# Mutational analysis of a minibinder against IAA acetyltransferase

The target is an IAA acetyltransferase from Pseudomonadota.

Target sequence: MRVQLEPPNQPEVIALIAELDAYQDTLYPAEARYALDLTTLEQDNVLFAVARGNDGAAIACAAVVLGNGAGELKRMFVRPANRAQGAAAQVLLQLEVESIKRGCRLLQLETGPYQVEALAFYQKHGFQTCGAFGDYPEHPLSVFMQKRLSGICAAG

Starting minibinder sequence: MTLLEKLRYSYRRLLQNVAQAIQNVIAFGGGGSEERVAESVRKSFEAFAEYTAEQIRKHREAQ

Modelled complex:
């Protein structure tokens, strides 16, 4: 498995993101869903990472939106056929490294209070619960987490 | 924020929690469990209902 920053506007990556969007279409009105927003993902302040298998197929992705010395982790998706292969952890690690390179020392995210697998995953990787950040209001259906990025590996 | 604006925001959070429950089981849980997804959805609706009741009560008290 290989993970690196990639442009989101690639046919295979668009197809990967569309797997997520098609799934959400059954749950959301179109106005409430965030469909593929390639314009936003292509902005200079957005780090977009793709995990690829040994055959080069895209199997997972996520983004960090940088701003004000912090980054917001968004769009984490792992293709169902590639679950339990550590792809989410490797995508997160790559995004942390790339965030540090750009002077970001804090990652933040929002999830739900009953998303126990996601909460456990982020807690395992050093995230802790925090208050609402940016323009997000506090809400009982929102859990905010953050992680300080302090580990520059001196040995390389 | 007006009562309706608060409830509209809360409804968007409910829908996002439902979508996230399905996505997060796929992304992190190894294999989706219908029971686990259903439980997360049920709890989200309960939180939404409790929030709604609280906001209605607060609105009436401010009248």

All structures and binding effects described here are computational predictions, and none comes from an experiment.

## 1. p.Arg13Ser

The p.Arg13Ser mutation, in the binder's first helix, is predicted to weaken binding. In the starting design, Arg13 forms a salt bridge with the target's Glu110, hydrogen-bonds to Ser142 and the Leu141 backbone, and lies against His139 and Leu141. The mutant cannot be placed on the target with confidence. Serine has neither arginine's reach nor its charge, so it probably cannot sustain this network. The starting design remains the current lead.

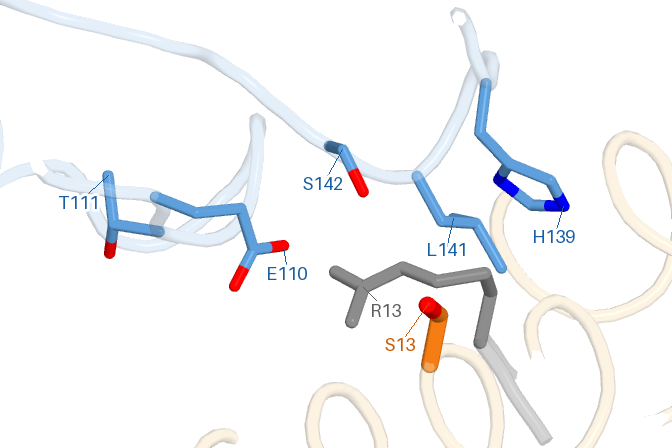
The p.Arg13Ser site near target Glu110, His139, Leu141 and Ser142, with the old side chain in gray, the new one in orange and target residues in blue. Each close-up shows one of several predicted models, with close polar atoms joined by dashes; some don't hold up in repeat predictions, and the text doesn't count them.

## 2. p.Leu14Gly

With p.Leu14Gly, the binder is predicted to bind far worse. Leu14 only grazes the target's Leu141, yet its replacement leaves no reliable model of the complex. So small a contact hardly accounts for the loss. Glycine favors helices much less than leucine does and offers no side chain for packing, so the damage may be to the first helix itself. The mutation is discarded.

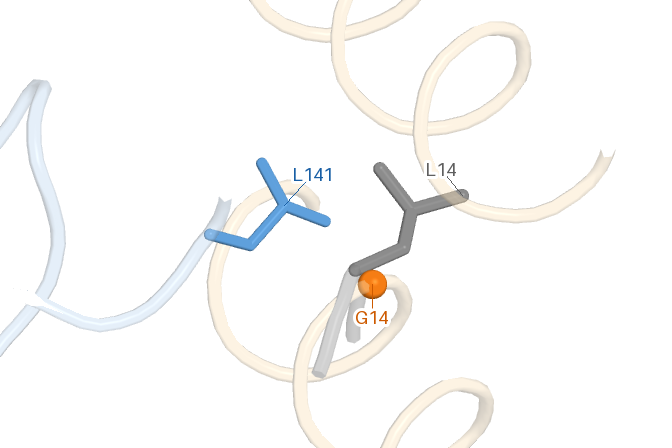
The p.Leu14Gly site beside target Leu141.

## 3. p.Ile22Val

Predicted binding is essentially unchanged by p.Ile22Val. Ile22, in the first helix, rests against the target's Tyr23, and valine does the same. Both side chains are branched and nonpolar, and the methylene group that distinguishes them appears dispensable here. The current lead keeps isoleucine.

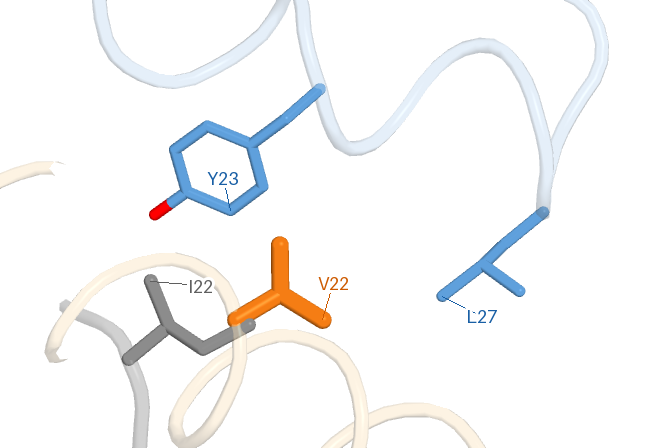
The p.Ile22Val site with target Tyr23 and Leu27.

## 4. p.Phe28Trp

The p.Phe28Trp mutant is predicted to bind about as well as the current lead. Phe28, at the end of the first helix, has no persistent target contact at this stage, whereas the larger tryptophan reaches the target's Arg83. The binder's Asn24 also gains a hydrogen bond to target Gln115. These additions bring no evident benefit, and the mutation is not retained.

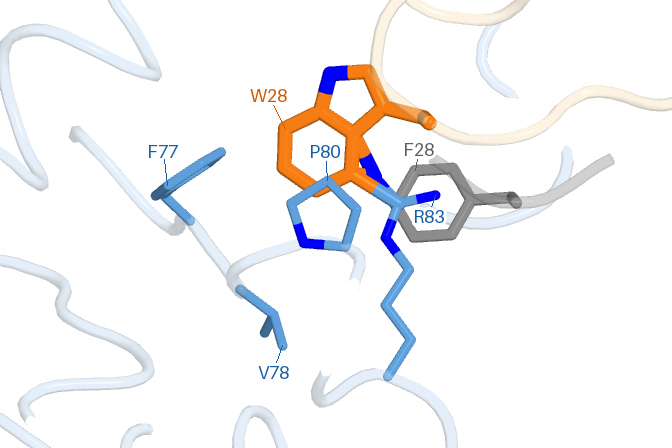
The p.Phe28Trp site with target Phe77, Val78, Pro80 and Arg83, the old binder superposed on the new pose.

## 5. p.Val18Thr

Introducing p.Val18Thr makes little difference to predicted binding. Neither valine nor threonine at this first-helix position engages the target consistently. Threonine has nearly the shape of valine, with a hydroxyl in place of a methyl, and the added polarity seems neither to find a partner nor to disturb the interface. Val18 stays.

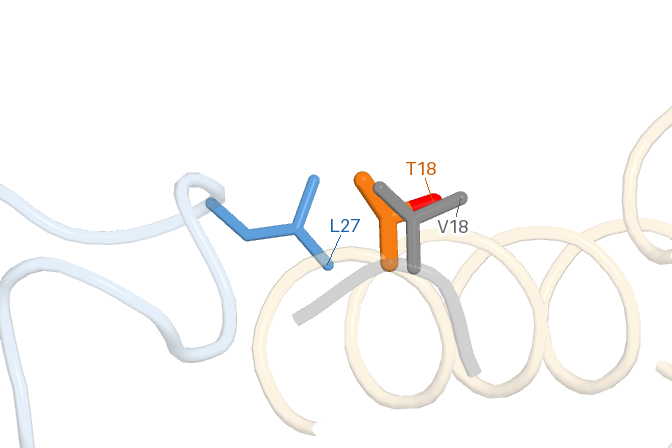
The p.Val18Thr site near target Leu27.

## 6. p.Ser10Thr and p.Ala27Arg

Together, p.Ser10Thr and p.Ala27Arg leave predicted binding about where it was. Both lie in the first helix. Threonine preserves the hydroxyl of Ser10, along with its hydrogen bond and packing to the target's His139. Ala27 has no lasting contact, and arginine only brushes target Met76, Phe77 and Arg83. The binder's Asn24 again gains a hydrogen bond to target Gln115. A conservative exchange and a marginal contact are consistent with a neutral result, although the separate effects are unknown. Neither mutation is kept.

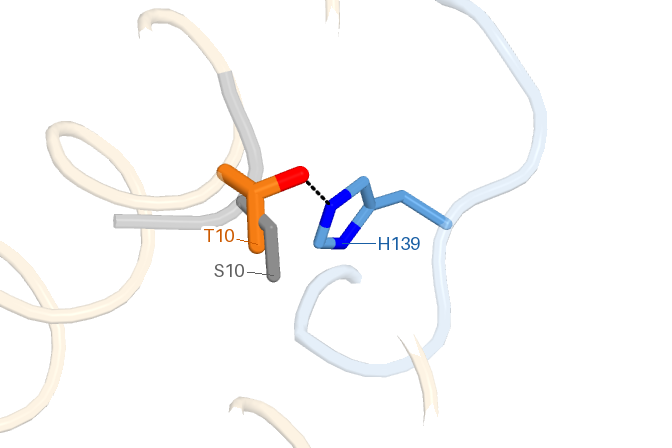
The p.Ser10Thr site beside target His139.

## 7. p.Gln20Glu

The p.Gln20Glu mutation is predicted to strengthen binding. Gln20, in the first helix, lies against the target's Gln115. Glutamate keeps that contact and adds hydrogen bonds to target Thr111 and the Gly112 backbone. A carboxylate is a strong hydrogen-bond acceptor, and these bonds apparently outweigh both the nearby negative charge of target Glu110 and the loss of the bond between binder Arg13 and the target's Leu141 backbone. This mutant becomes the current lead.

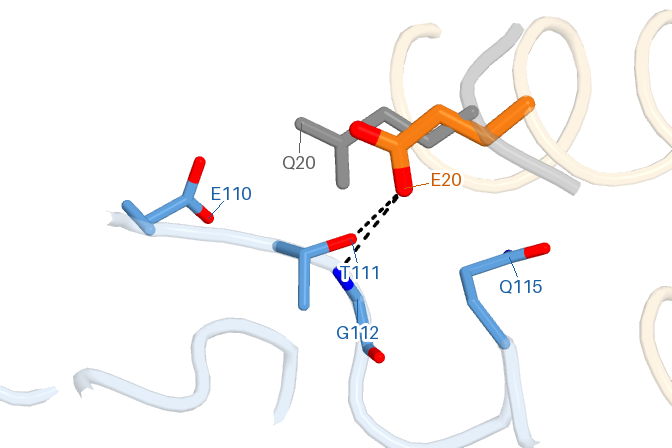
The p.Gln20Glu site with target Glu110, Thr111, Gly112 and Gln115.

## 8. p.Ile22Glu

Added to the current lead, p.Ile22Glu is predicted to weaken binding severely. Isoleucine offers a nonpolar surface to the target's Tyr23, and with glutamate no dependable binding arrangement emerges. Since valine is tolerated in the starting design, a plausible reading is that the binder, with its present set of contacts, relies on nonpolar packing here that a charged side chain cannot supply. The mutant is set aside.

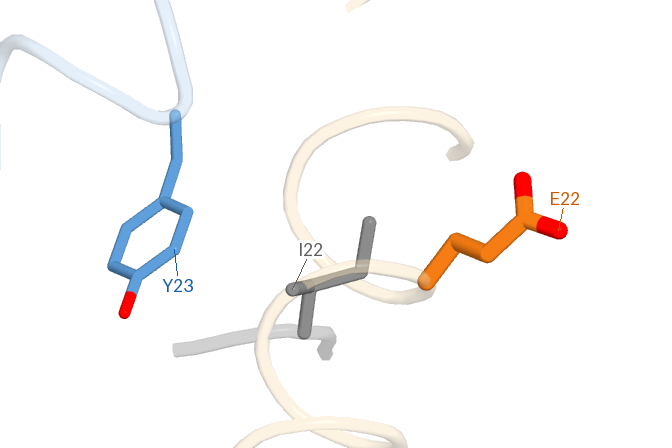
The p.Ile22Glu site beside target Tyr23, the mutant superposed on the earlier design's pose.

## 9. p.Phe28Gln

The binder is predicted to bind worse with p.Phe28Gln. In the current lead, Phe28 has come to lie against the target's Glu117, but glutamine holds no stable contact. The backbone of binder Asn17 also loses its hydrogen bond to target Gln115. Gains at the other end of the helix, from binder Tyr9 to target Tyr136 and Ser142 and from binder Arg13 to the target's Leu141 backbone, do not compensate. Taken with the neutral tryptophan result, this suggests that position 28 prefers a large aromatic side chain. Phe28 is retained.

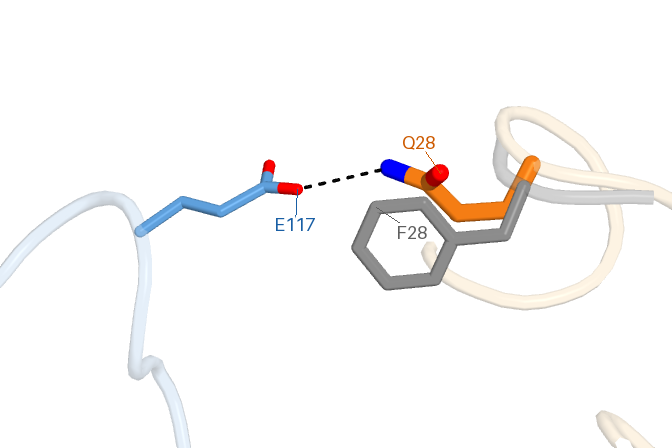
The p.Phe28Gln site with target Glu117, the old binder superposed on the new pose.

## 10. p.Ala21Glu

The p.Ala21Glu mutation is predicted to weaken binding. Ala21, in the first helix, just reaches the target's Gln115, and glutamate makes only glancing contact with Tyr114 and Gln115. Binder Ile22 and Ile26 lose their packing against target Tyr23, and the Asn17 backbone loses its bond to Gln115. Meanwhile binder Tyr9 gains contacts with target Tyr136 and Ser142, and Arg13 with Glu110. The larger, charged side chain may unsettle this part of the helix without finding a partner of its own. The current lead stands.

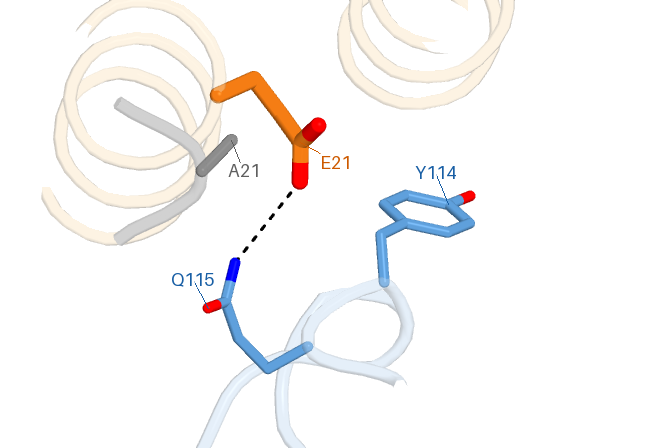
The p.Ala21Glu site with target Tyr114 and Gln115.

## 11. p.Asn24Ser

The p.Asn24Ser mutant is predicted to bind better. Asn24, in the first helix, only skims the target's Gln115 and Glu117. Serine settles against Gln115 and hydrogen-bonds to Glu117 and the Ala118 backbone. Its short side chain probably fits close to the start of this target helix, where a hydroxyl can both donate and accept hydrogen bonds. Binder Arg13 also regains packing with target Glu110 and its bond to the Leu141 backbone, while binder Leu15 trades target Tyr28 for Glu31. The current lead now carries p.Gln20Glu and p.Asn24Ser.

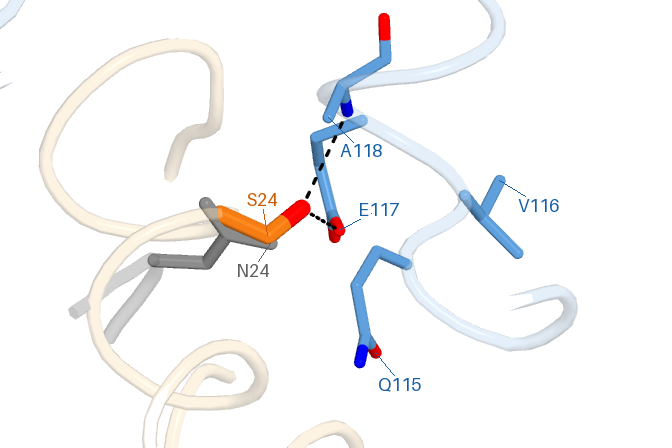
The p.Asn24Ser site with target Gln115, Val116, Glu117 and Ala118, the old binder superposed on the new pose.

## 12. p.Tyr9Ile

Predicted binding weakens with p.Tyr9Ile. Early in the first helix, the Tyr9 ring lies against the target's Pro137 and His139, whereas isoleucine scarcely reaches Pro137. Packing is also lost between binder Arg13 and target Glu110, and between binder Ile22 and target Tyr28. A flat aromatic ring likely covers this proline- and histidine-bearing loop better than a shorter, branched side chain does. Tyr9 is kept.

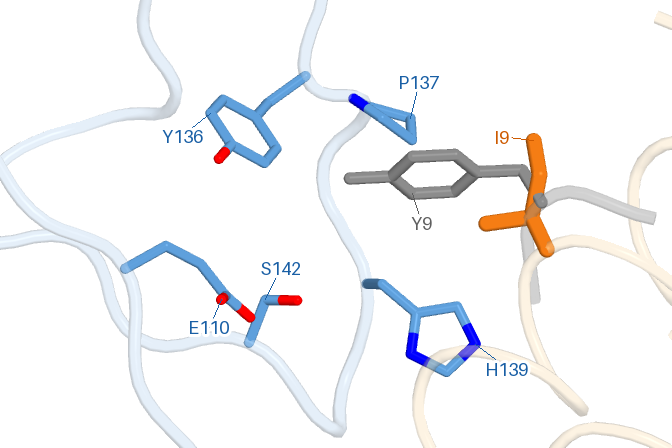
The p.Tyr9Ile site with target Glu110, Tyr136, Pro137, His139 and Ser142.

## 13. p.Lys43Glu

The charge reversal p.Lys43Glu, in the second helix, is predicted to weaken binding greatly. Lys43 lies along the target's Tyr114, and glutamate replaces this packing with a hydrogen bond to the same residue. Binder Leu14, Leu15 and Asn17 lose their respective contacts with target Leu141, Glu31 and Gln115, although binder Tyr9 gains contacts with target Glu110, Tyr136 and Ser142. Lysine's long aliphatic stem and positive charge may suit the aromatic ring better than a carboxylate does, and the new hydrogen bond is evidently no substitute. The mutation is not carried forward.

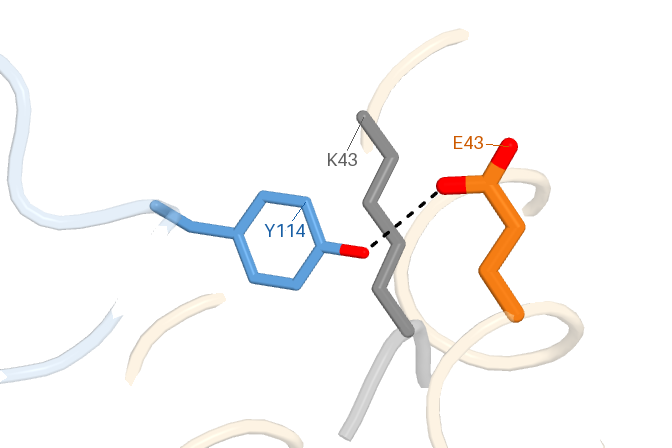
The p.Lys43Glu site beside target Tyr114.

## 14. p.Leu15Pro and p.Val25Asp

The double mutant with p.Leu15Pro and p.Val25Asp is predicted to bind far worse. In the current lead, Leu15 rests against the target's Glu31 and Val25 lightly contacts Glu117. The mutant's position on the target is uncertain. Proline lacks the backbone amide hydrogen that a mid-helix residue needs and could kink the first helix, while aspartate would put a negative charge near Glu117. Either or both could be responsible, and both are dropped.

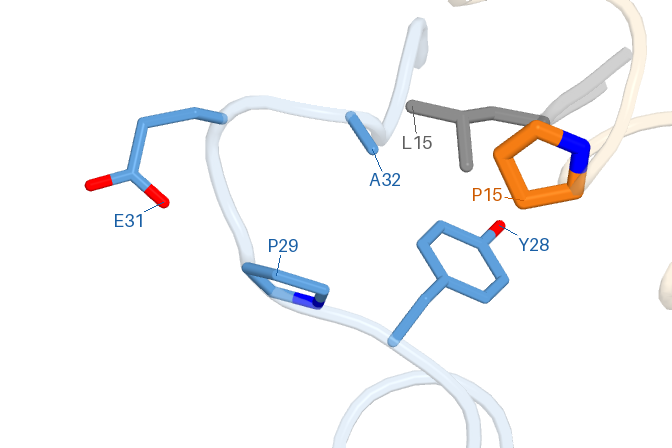
The p.Leu15Pro site with target Tyr28, Pro29, Glu31 and Ala32.

## 15. p.Ser24Glu

A large loss of predicted binding follows p.Ser24Glu. Serine's contacts with target Gln115, Glu117 and Ala118 disappear, glutamate forms no durable replacement, and the binder shifts on the target. Binder Arg13, Leu14 and Leu15 lose packing with target His139, Leu141 and Glu31, respectively, while Tyr9 picks up target Glu110, Tyr136 and Ser142. The order of serine, then asparagine, then glutamate suggests a site with little room, and repulsion from Glu117 may add to the cost. Ser24 remains in the current lead.

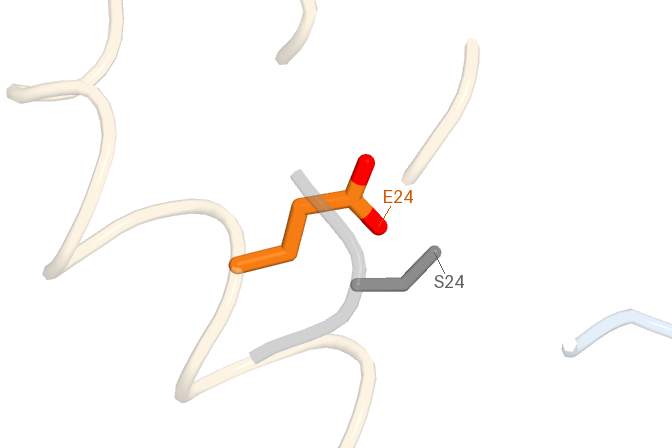
The p.Ser24Glu site, the old binder superposed on the new pose, with no target residue close enough to be drawn.

## 16. p.Gln23Asn

The p.Gln23Asn mutation has no appreciable effect on predicted binding. Gln23, in the first helix, lies against the target's Phe77, and the shorter asparagine meets target Leu20 instead. Binder Leu15 and Ile22 lose their packing with target Glu31 and Tyr28, respectively. The position seems to accept either amide, and the current lead keeps glutamine.

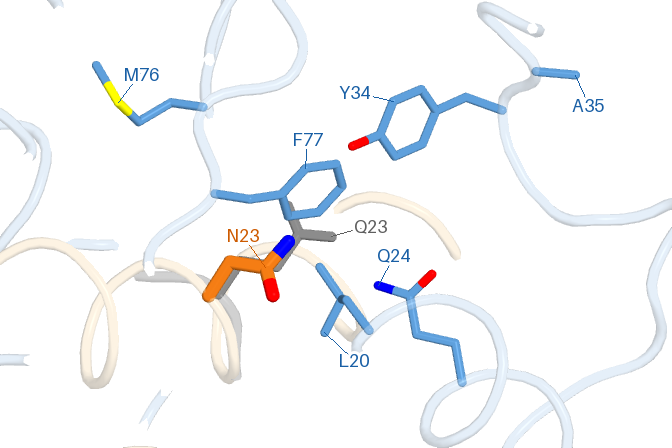
The p.Gln23Asn site with target Leu20, Gln24, Tyr34, Ala35, Met76 and Phe77.

## 17. p.Ile22Glu and p.Val25Ile

In combination, p.Ile22Glu and p.Val25Ile are predicted to strengthen binding. Ile22 lies against target Tyr23, Leu27 and Tyr28, whereas Glu22 has no consistent target contact. Further along the first helix, the larger Ile25 turns valine's light touch on target Glu117 into firm packing. Binder Ala19 gains contact with target Tyr23, and binder Gln23 hydrogen-bonds to the target's Val78 backbone. Binder Leu14, Leu15 and Val18 lose packing with target Leu141, Glu31 and Tyr28, respectively.

The same p.Ile22Glu mutation is strongly unfavorable in mutant 8, which has Asn24 and Val25. Contacts around Ser24 and Ile25 may make packing at position 22 dispensable, but neither mutation is tested alone in this background, so neither can take the credit. Both are carried forward.

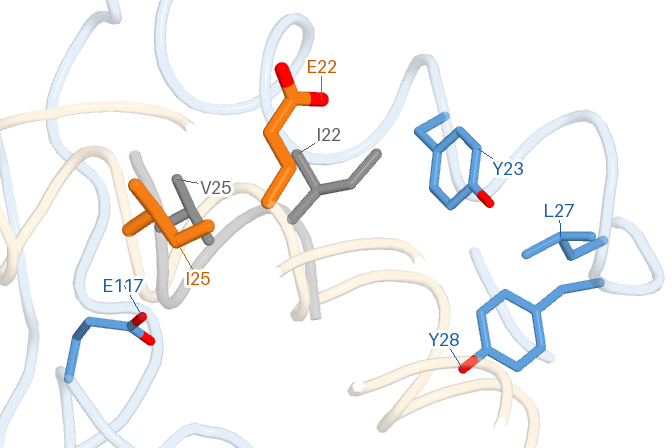
The p.Ile22Glu and p.Val25Ile sites with target Tyr23, Leu27, Tyr28 and Glu117.

## The final design and what the target favors

The best design is mutant 17, which carries p.Gln20Glu, p.Ile22Glu, p.Asn24Ser and p.Val25Ile. It is predicted to bind far better than the starting design, and its interface is modelled with confidence.

Final minibinder sequence: MTLLEKLRYSYRRLLQNVAEAEQSIIAFGGGGSEERVAESVRKSFEAFAEYTAEQIRKHREAQ

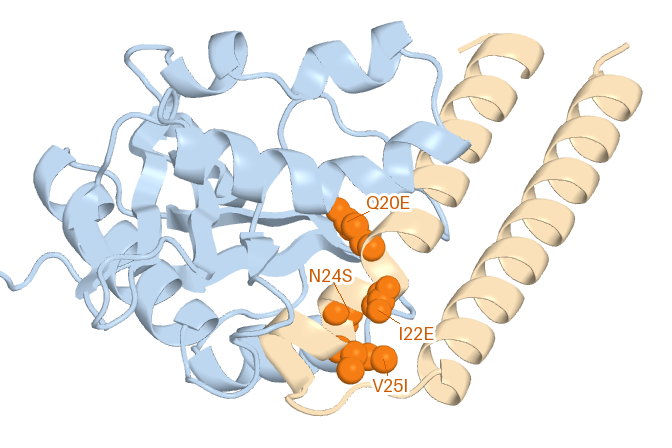
The final complex, with the target in pale blue, the binder in pale orange and the side chains that differ from the start as orange spheres.

The predictions favor a binder whose first helix is anchored at both ends. At one end, they favor an aromatic residue at position 9 against target Pro137 and His139, and arginine at 13 to engage target Glu110, Leu141 and Ser142. Serine or threonine at 10 can hydrogen-bond to His139. At the other end, they favor a small hydroxyl at 24 for target Glu117 and Ala118, and an aromatic ring at 28. In the final model, binder Phe28 nestles among target Met76, Ala88, Glu117, Ala118, Phe121 and Tyr122, with binder Ile25 against Glu117 and Ile26 against target Val78, Pro80 and Arg83.

From the second helix, lysine at 43 is favored against target Tyr114. Binder Arg36 forms a salt bridge with target Glu117, and Ser40, Ala47 and Tyr51 also contact the target, although none of these is tested by mutation. Glutamate at 20 improves predicted binding when introduced, but its hydrogen bonds do not persist in the final model, so its continuing role is uncertain.

The predictions disfavor serine at 13, isoleucine at 9, glutamine at 28 and glutamate at 21, 24 or 43. They also argue against glycine at 14 and the pairing of proline at 15 with aspartate at 25, which may compromise the helix. Position 22 depends on its surroundings: a nonpolar side chain is favored in the earlier background, and glutamate is accepted only in the design that also has Ser24 and Ile25.